Design review: a three-helix-face minibinder against a sponge death domain protein

The target is a death domain-containing protein from the sponge Amphimedon queenslandica, possibly a single domain of it.

Target sequence: MAQIFEDVCSKVLCIEDLNFVYDKVKLRIAARWKDFANSLYIRPATIDIIEANCGSSCESCLRKVLEHWLKKDYNYEFFGSPCWRRVCVAVKGGGGDPALAEDIAREHPLSASIGGESTKGKFYGEIMMCN

Starting binder, 83 residues: QQQQQQLEEQFERQQREFNQMDEEEQKRQKQQYAENRKQLSEEERRKVKEMARVLLGEPTEASLMVFQKLYLRQRERRRRQQQ

Structure prediction before any mutation:
Amino acid sequence: MAQIFEDVCSKVLCIEDLNFVYDKVKLRIAARWKDFANSLYIRPATIDIIEANCGSSCESCLRKVLEHWLKKDYNYEFFGSPCWRRVCVAVKGGGGDPALAEDIAREHPLSASIGGESTKGKFYGEIMMCN
Amino acid sequence: QQQQQQLEEQFERQQREFNQMDEEEQKRQKQQYAENRKQLSEEERRKVKEMARVLLGEPTEASLMVFQKLYLRQRERRRRQQQ
């Protein structure tokens, strides 16, 4: 099968990651925020509400999409939890930007597990601060 | 590679189409998926799951539903050709 970004980090993202994700995608993806949201499997009713509330600003809509996504306000048990791998899939798909998806993939490789230095290394499994 | 890219696009399209359905239609699709799964043999269930894992990597319930639909479509096509 075509590569689905299987070598991209699949650790669950949380709302504290919002600014990192938003800043990475906003310049290239905001104009296609609805298609991007659908590729993240945000419910159509949620997309409609976001558009009604802030549809004059694509960037505001995109930020709201990511807020719902990172809070798991979608059927995440069926479609999968938020992670950078999913960002890559959605950027390539509804976002329409395969080049950006590849850039993100290189920046977030599958769990580089070997912190070499630092910190208790990879102890962050119990902390809500992903990455 | 061209063939693999077309399959990926098909999978993503079908998942997006499912997501765009209203909740009642989604429930009907999930129920159909569950009923169809019961009609698969144990060997077929294992085969579908393993093929999905090889082809999709880390399958979700959504991707398995799409893959099973494609598998059943192929199986029905073979049955018609053998008649």

The structures and the binding effects described here were all computed; none of them was measured.

The first variant carried two changes to the starting design, which was the running best at this point: E58Y and T60H, both in the loop leading into the binder's helix 4. E58 made only marginal contact with the target's R85, while T60 rested against the target's F79. Together the changes were expected to hurt binding, and the starting design was kept. The model did not settle on a reliable placement for the variant, so its new contacts cannot be read. Both new side chains are much larger than the old ones, and crowding in this loop is a possible cause, but the pair cannot be separated.

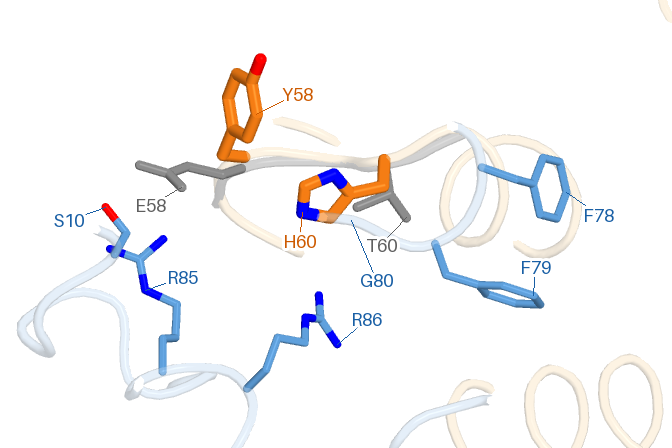
E58Y and T60H near the target's F78, F79 and R85, with the old side chains in gray, the new ones in orange and the target's residues in blue. In every panel, a dashed line is a polar contact in that particular model; a bond that most other predictions lack is treated as absent in the text.

The next variant made one change, Q4E, near the start of the binder's helix 1. Q4 grazed the target's A2 and little else. Predicted affinity was essentially unchanged, and the running best stayed in place. E4 held no steady contact with the target. Since the old residue contributed so little, swapping a neutral side chain for a charged one probably had little to disturb.

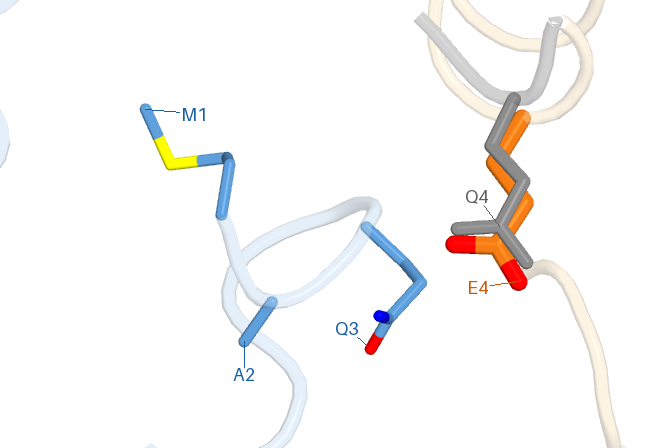
Q4E beside the target's M1, A2 and Q3.

N19H and E58N were then tried together. N19, in the middle of helix 1, was well connected: it hydrogen-bonded to the target's N38, lay against Y41, and used its side chain to hydrogen-bond to the backbone of I42. E58 still had only its slight contact with R85. The variant was expected to be a weaker binder and was set aside. Its pose was not dependable enough to show what H19 or N58 touched. Histidine is larger than asparagine and may not fit the same bonding pattern, though E58N could also have played a part.

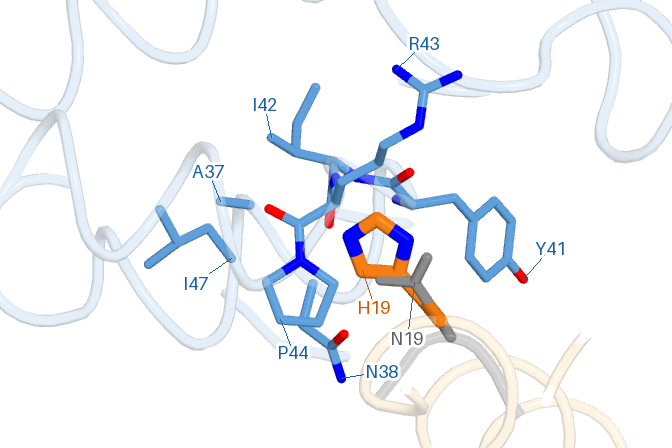
N19H around the target's N38, Y41 and I42.

K30R, in helix 2, was a conservative change. K30 lay along the target's F78. The complex was predicted to be neither stabilized nor destabilized, so the running best did not change. R30 kept the contact with F78. Both side chains are long and positively charged, which is probably why one could stand in for the other.

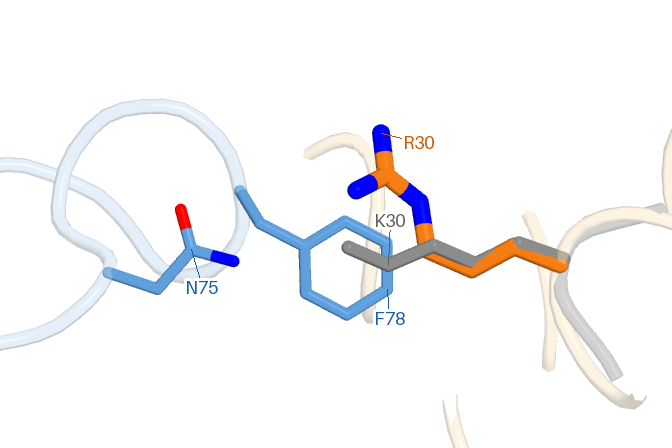
K30R next to the target's N75 and F78.

Q4L and E61P came as a pair. Q4 was the residue that grazed the target's A2; E61, the first residue of helix 4, shared a backbone-to-backbone hydrogen bond with the target's F78 and also touched its side chain. Predicted affinity rose, and this variant became the running best. L4 now sat firmly against A2, and P61 kept its contact with F78 but not the hydrogen bond. On the other side of the interface, N19 lost its hydrogen bond to N38, and Q20 its contact with the same residue. A nonpolar leucine is a natural partner for an alanine, and proline is often well tolerated at the start of a helix, but nothing here shows which change mattered more.

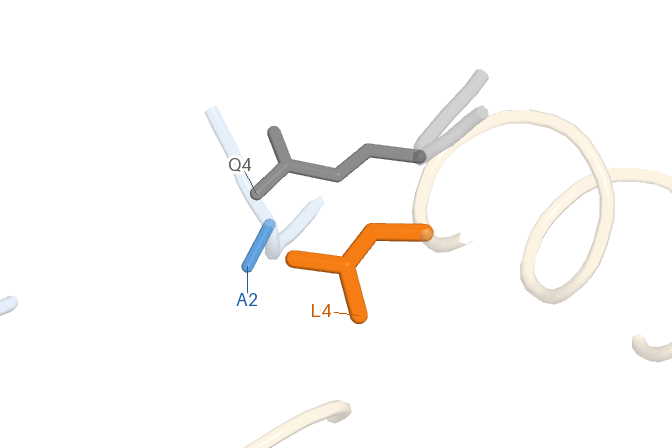
Q4L against the target's A2.

T60M and A62I were both placed where the binder meets the target's paired phenylalanines. T60 touched F79; A62, in helix 4, touched F78 and F79 and shared a backbone-to-backbone hydrogen bond with F78. The variant was expected to hurt binding badly, and the running best was retained. No trustworthy placement emerged for either new side chain. Both are bulkier than what they replaced, so a lack of room beside the phenylalanines is a reasonable guess.

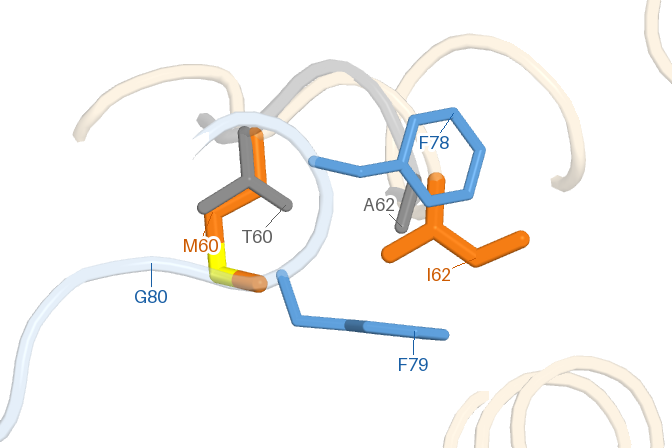
T60M and A62I near the target's F78, F79 and G80.

F18I and A62L addressed the same two phenylalanines from two helices. F18, in helix 1, lay against both F78 and F79, as did A62. Predicted affinity fell sharply, and the variant was dropped. Again the pose was too uncertain to interpret contact by contact. The loss of an aromatic ring at 18, the added bulk at 62, or both may lie behind the drop.

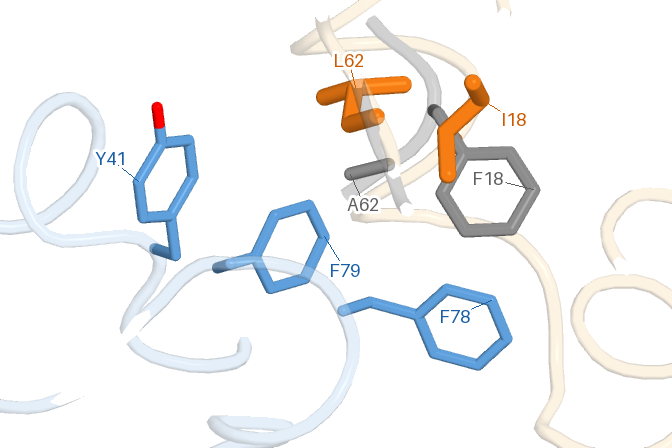
F18I and A62L with the target's Y41, F78 and F79.

E58G was next combined with A62K. In the running best, E58 no longer had a steady contact with the target, whereas A62 still had its contacts with F78 and F79 and its backbone bond to F78. The complex was predicted to be strongly destabilized, and the running best stood. The model gave no reliable position for G58 or K62. A long, charged lysine is poorly suited to a place where a small alanine met two phenylalanines, although the glycine, which makes a loop more flexible, cannot be ruled out.

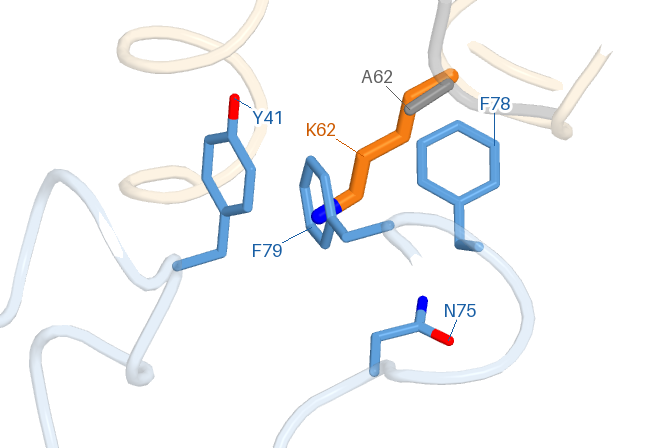
A62K near the target's Y41, F78 and F79.

Q74N was a single change toward the end of helix 4, at a residue with no steady target contact. Predicted affinity held level, and the running best was not replaced. This happened even though N74 gained a side-chain hydrogen bond to the backbone of the target's E126 and a contact with I127, while N19 and Q20 regained their interactions with N38. The contacts do not explain why these gains counted for so little.

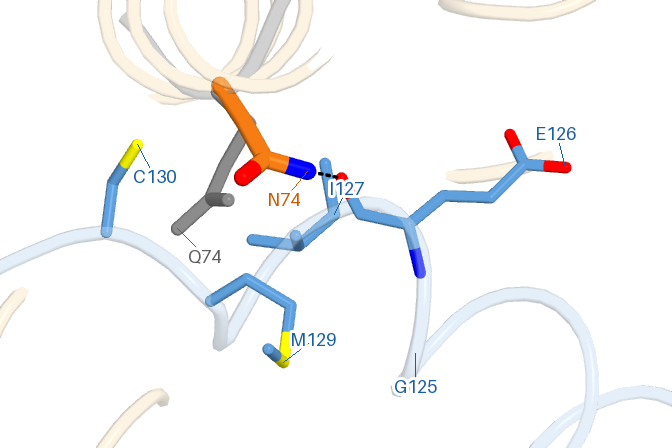
Q74N beside the target's E126 and I127.

Q1M and L55T were changed together, the first at the binder's N-terminus and the second in helix 3. Neither old residue had a steady contact with the target. The variant was expected to be a weaker binder and was not carried forward. The binder's M1 grazed the target's A2, T55 came just within reach of Q3 and I4, and E8 lost its contact with Q3. The whole pose also shifted, so these contacts are an uncertain guide; replacing a nonpolar leucine with a smaller, more polar threonine may have weakened helix 3's hold.

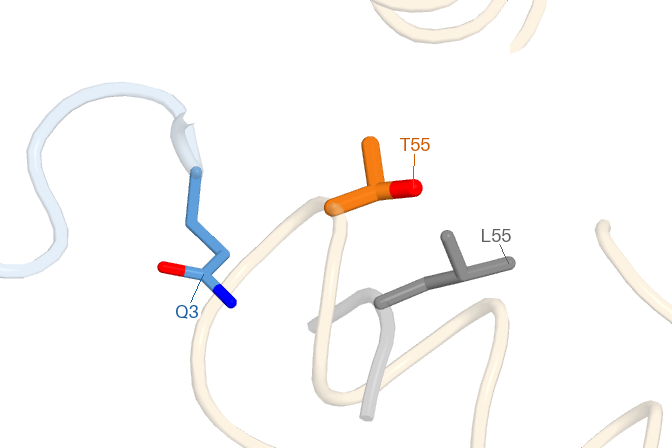
L55T near the target's Q3.

Q2P and R16I both fell in helix 1. Q2 had no steady target contact, and R16 lay against the target's N38. Predicted affinity increased by a large margin, making this the new running best. I16 touched S39 as well as N38, and N19 gained a side-chain hydrogen bond to the backbone of Y41. P2 still touched nothing steadily. The contacts point toward position 16, where a nonpolar side chain may avoid the cost of burying a charge, but the two changes were never tested apart.

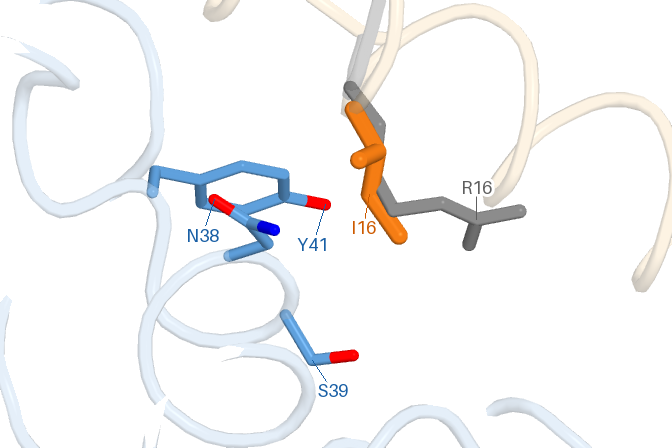
R16I with the target's N38, S39 and Y41.

Q5E and Q74N were then made on this new background. Q5, in helix 1, only skimmed the target's M1, and Q74 had no steady contact. No real difference in affinity was predicted, and the running best was kept. E5 made fuller contact with M1 and Q3, but N74 this time found no steady partner. As before at position 74, the change was neutral; the extra contacts at position 5 brought no visible benefit.

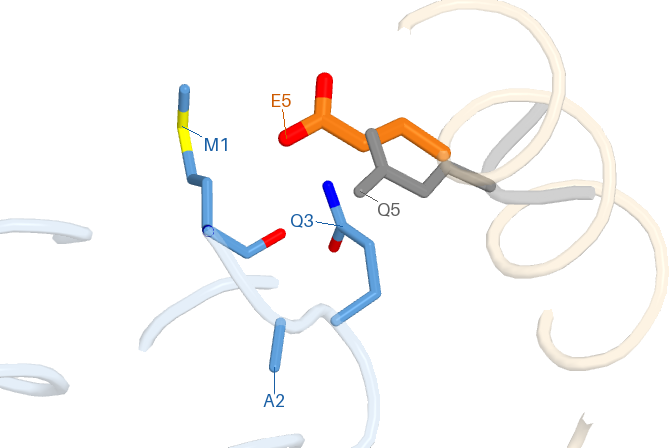
Q5E near the target's M1, A2 and Q3.

E8P and N19D both altered the target-facing side of helix 1. E8 touched the target's Q3 and hydrogen-bonded through its side chain to that residue's backbone. N19 bonded in the same way to the backbones of Y41 and I42, and lay against Y41 and F79. The variant was expected to hurt binding severely, and the running best remained. No dependable pose was found. Proline inside a helix tends to disrupt it, which could be enough to upset the whole face, but the new negative charge at 19 may have added to the harm.

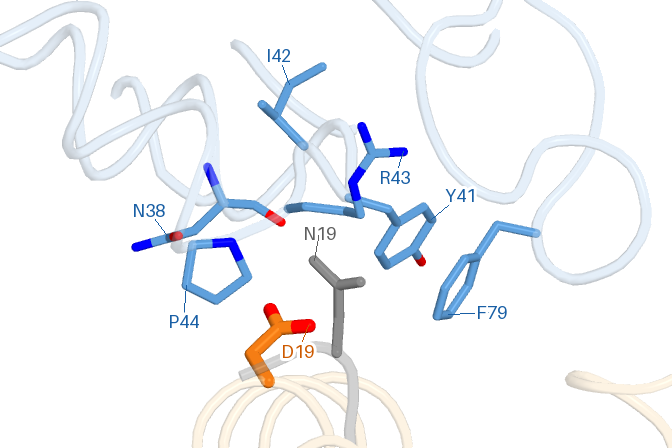
N19D near the target's Y41, I42 and F79.

T60S isolated the loop position next to helix 4, where T60 touched the target's F79. Predicted affinity dropped steeply, and the change was rejected. Yet S60 still touched F79, and Q15 even gained a hydrogen bond to the target's Y41. Serine lacks threonine's methyl group, so some nonpolar contact may have gone, but the listed contacts do not account for so large a fall.

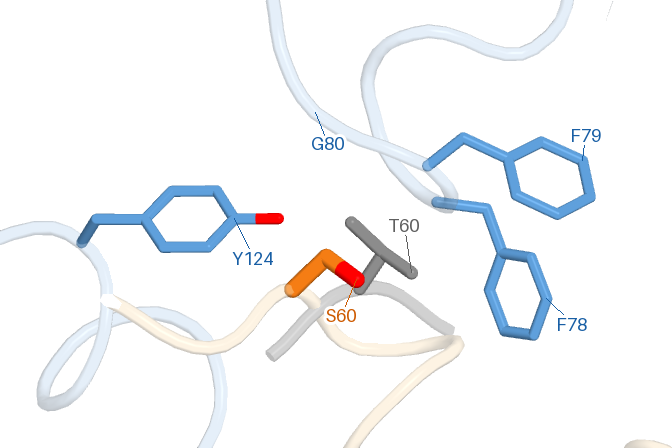
T60S against the target's F78 and F79.

E8Q returned to position 8 with a single change. As before, E8 touched the target's Q3 and hydrogen-bonded to its backbone. The change was predicted to stabilize the complex, and the variant became the running best. Q8 gave up that hydrogen bond but touched both Q3 and I4. Elsewhere, Q1 formed a hydrogen bond to the target's E117, and L55 came to rest on Y124. A neutral side chain may simply sit more easily than a charged one beside the nonpolar I4.

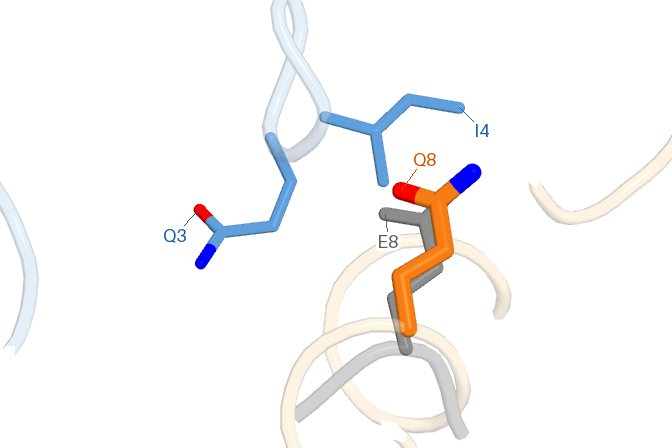
E8Q beside the target's Q3 and I4.

Q3P and E25Q followed, in helices 1 and 2. The binder's Q3 lay against the target's Y124, and E25 touched nothing steadily. Predicted affinity decreased, so the running best was unchanged. P3 kept its contact with Y124 and added a hydrogen bond from its own backbone, but Q1 lost its bond to E117, L4 its contact with K120, and M51 its contact with E126. Proline's rigidity may have disturbed the start of the helix; Q25 made no steady contact, though its effect was not tested alone.

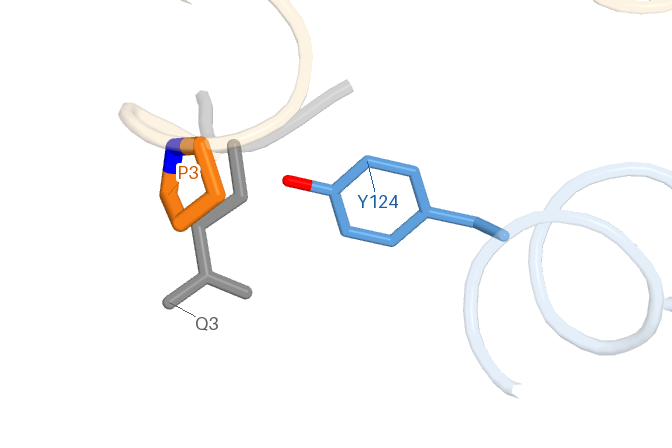
Q3P next to the target's Y124.

The overall best was therefore the E8Q variant, which also carries Q2P, Q4L, R16I and E61P, and was expected to be a far stronger binder than the starting design.

Final binder: QPQLQQLQEQFERQQIEFNQMDEEEQKRQKQQYAENRKQLSEEERRKVKEMARVLLGEPTPASLMVFQKLYLRQRERRRRQQQ

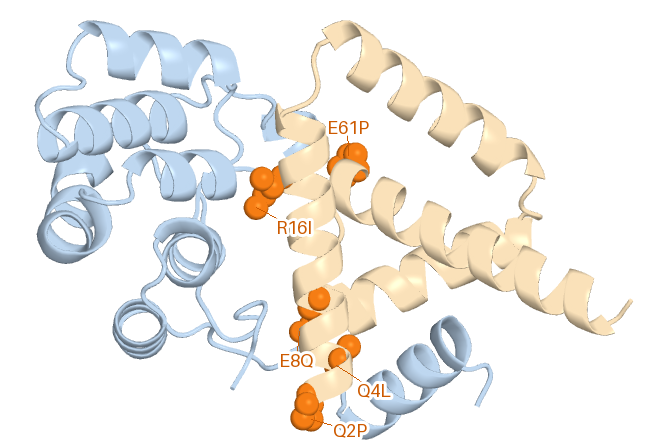
The whole final complex, with the target in pale blue, the binder in pale orange and the changed side chains as orange spheres.

The predictions favor a binder that meets this target in three places. At the target's F78 and F79, they favor F18, T60, A62 and M65, with a long positive side chain at 30. Position 62 appears to need something small: isoleucine, leucine and lysine all accompanied large predicted losses, though always alongside another change. Threonine at 60 is the best supported choice, since serine alone was predicted to be much worse. Around N38, Y41 and I42, they favor the neutral, hydrogen-bonding N19 and a nonpolar side chain at 16, although histidine and aspartate at 19, like isoleucine at 16, were only tested in pairs. Along F123, Y124 and I127, the nonpolar residues of helices 3 and 4, including M51, V54, L55, F67 and L70, carry the contact; L55T came with a loss, but not alone. Near the target's N-terminus, glutamine at 8 was favored over glutamate in a direct test, and leucine at 4 belonged to a winning pair. The things to avoid are bulk or charge at 62, and probably proline at 3 or 8. Positions 5 and 74 look tolerant, and are poor places to expect large gains.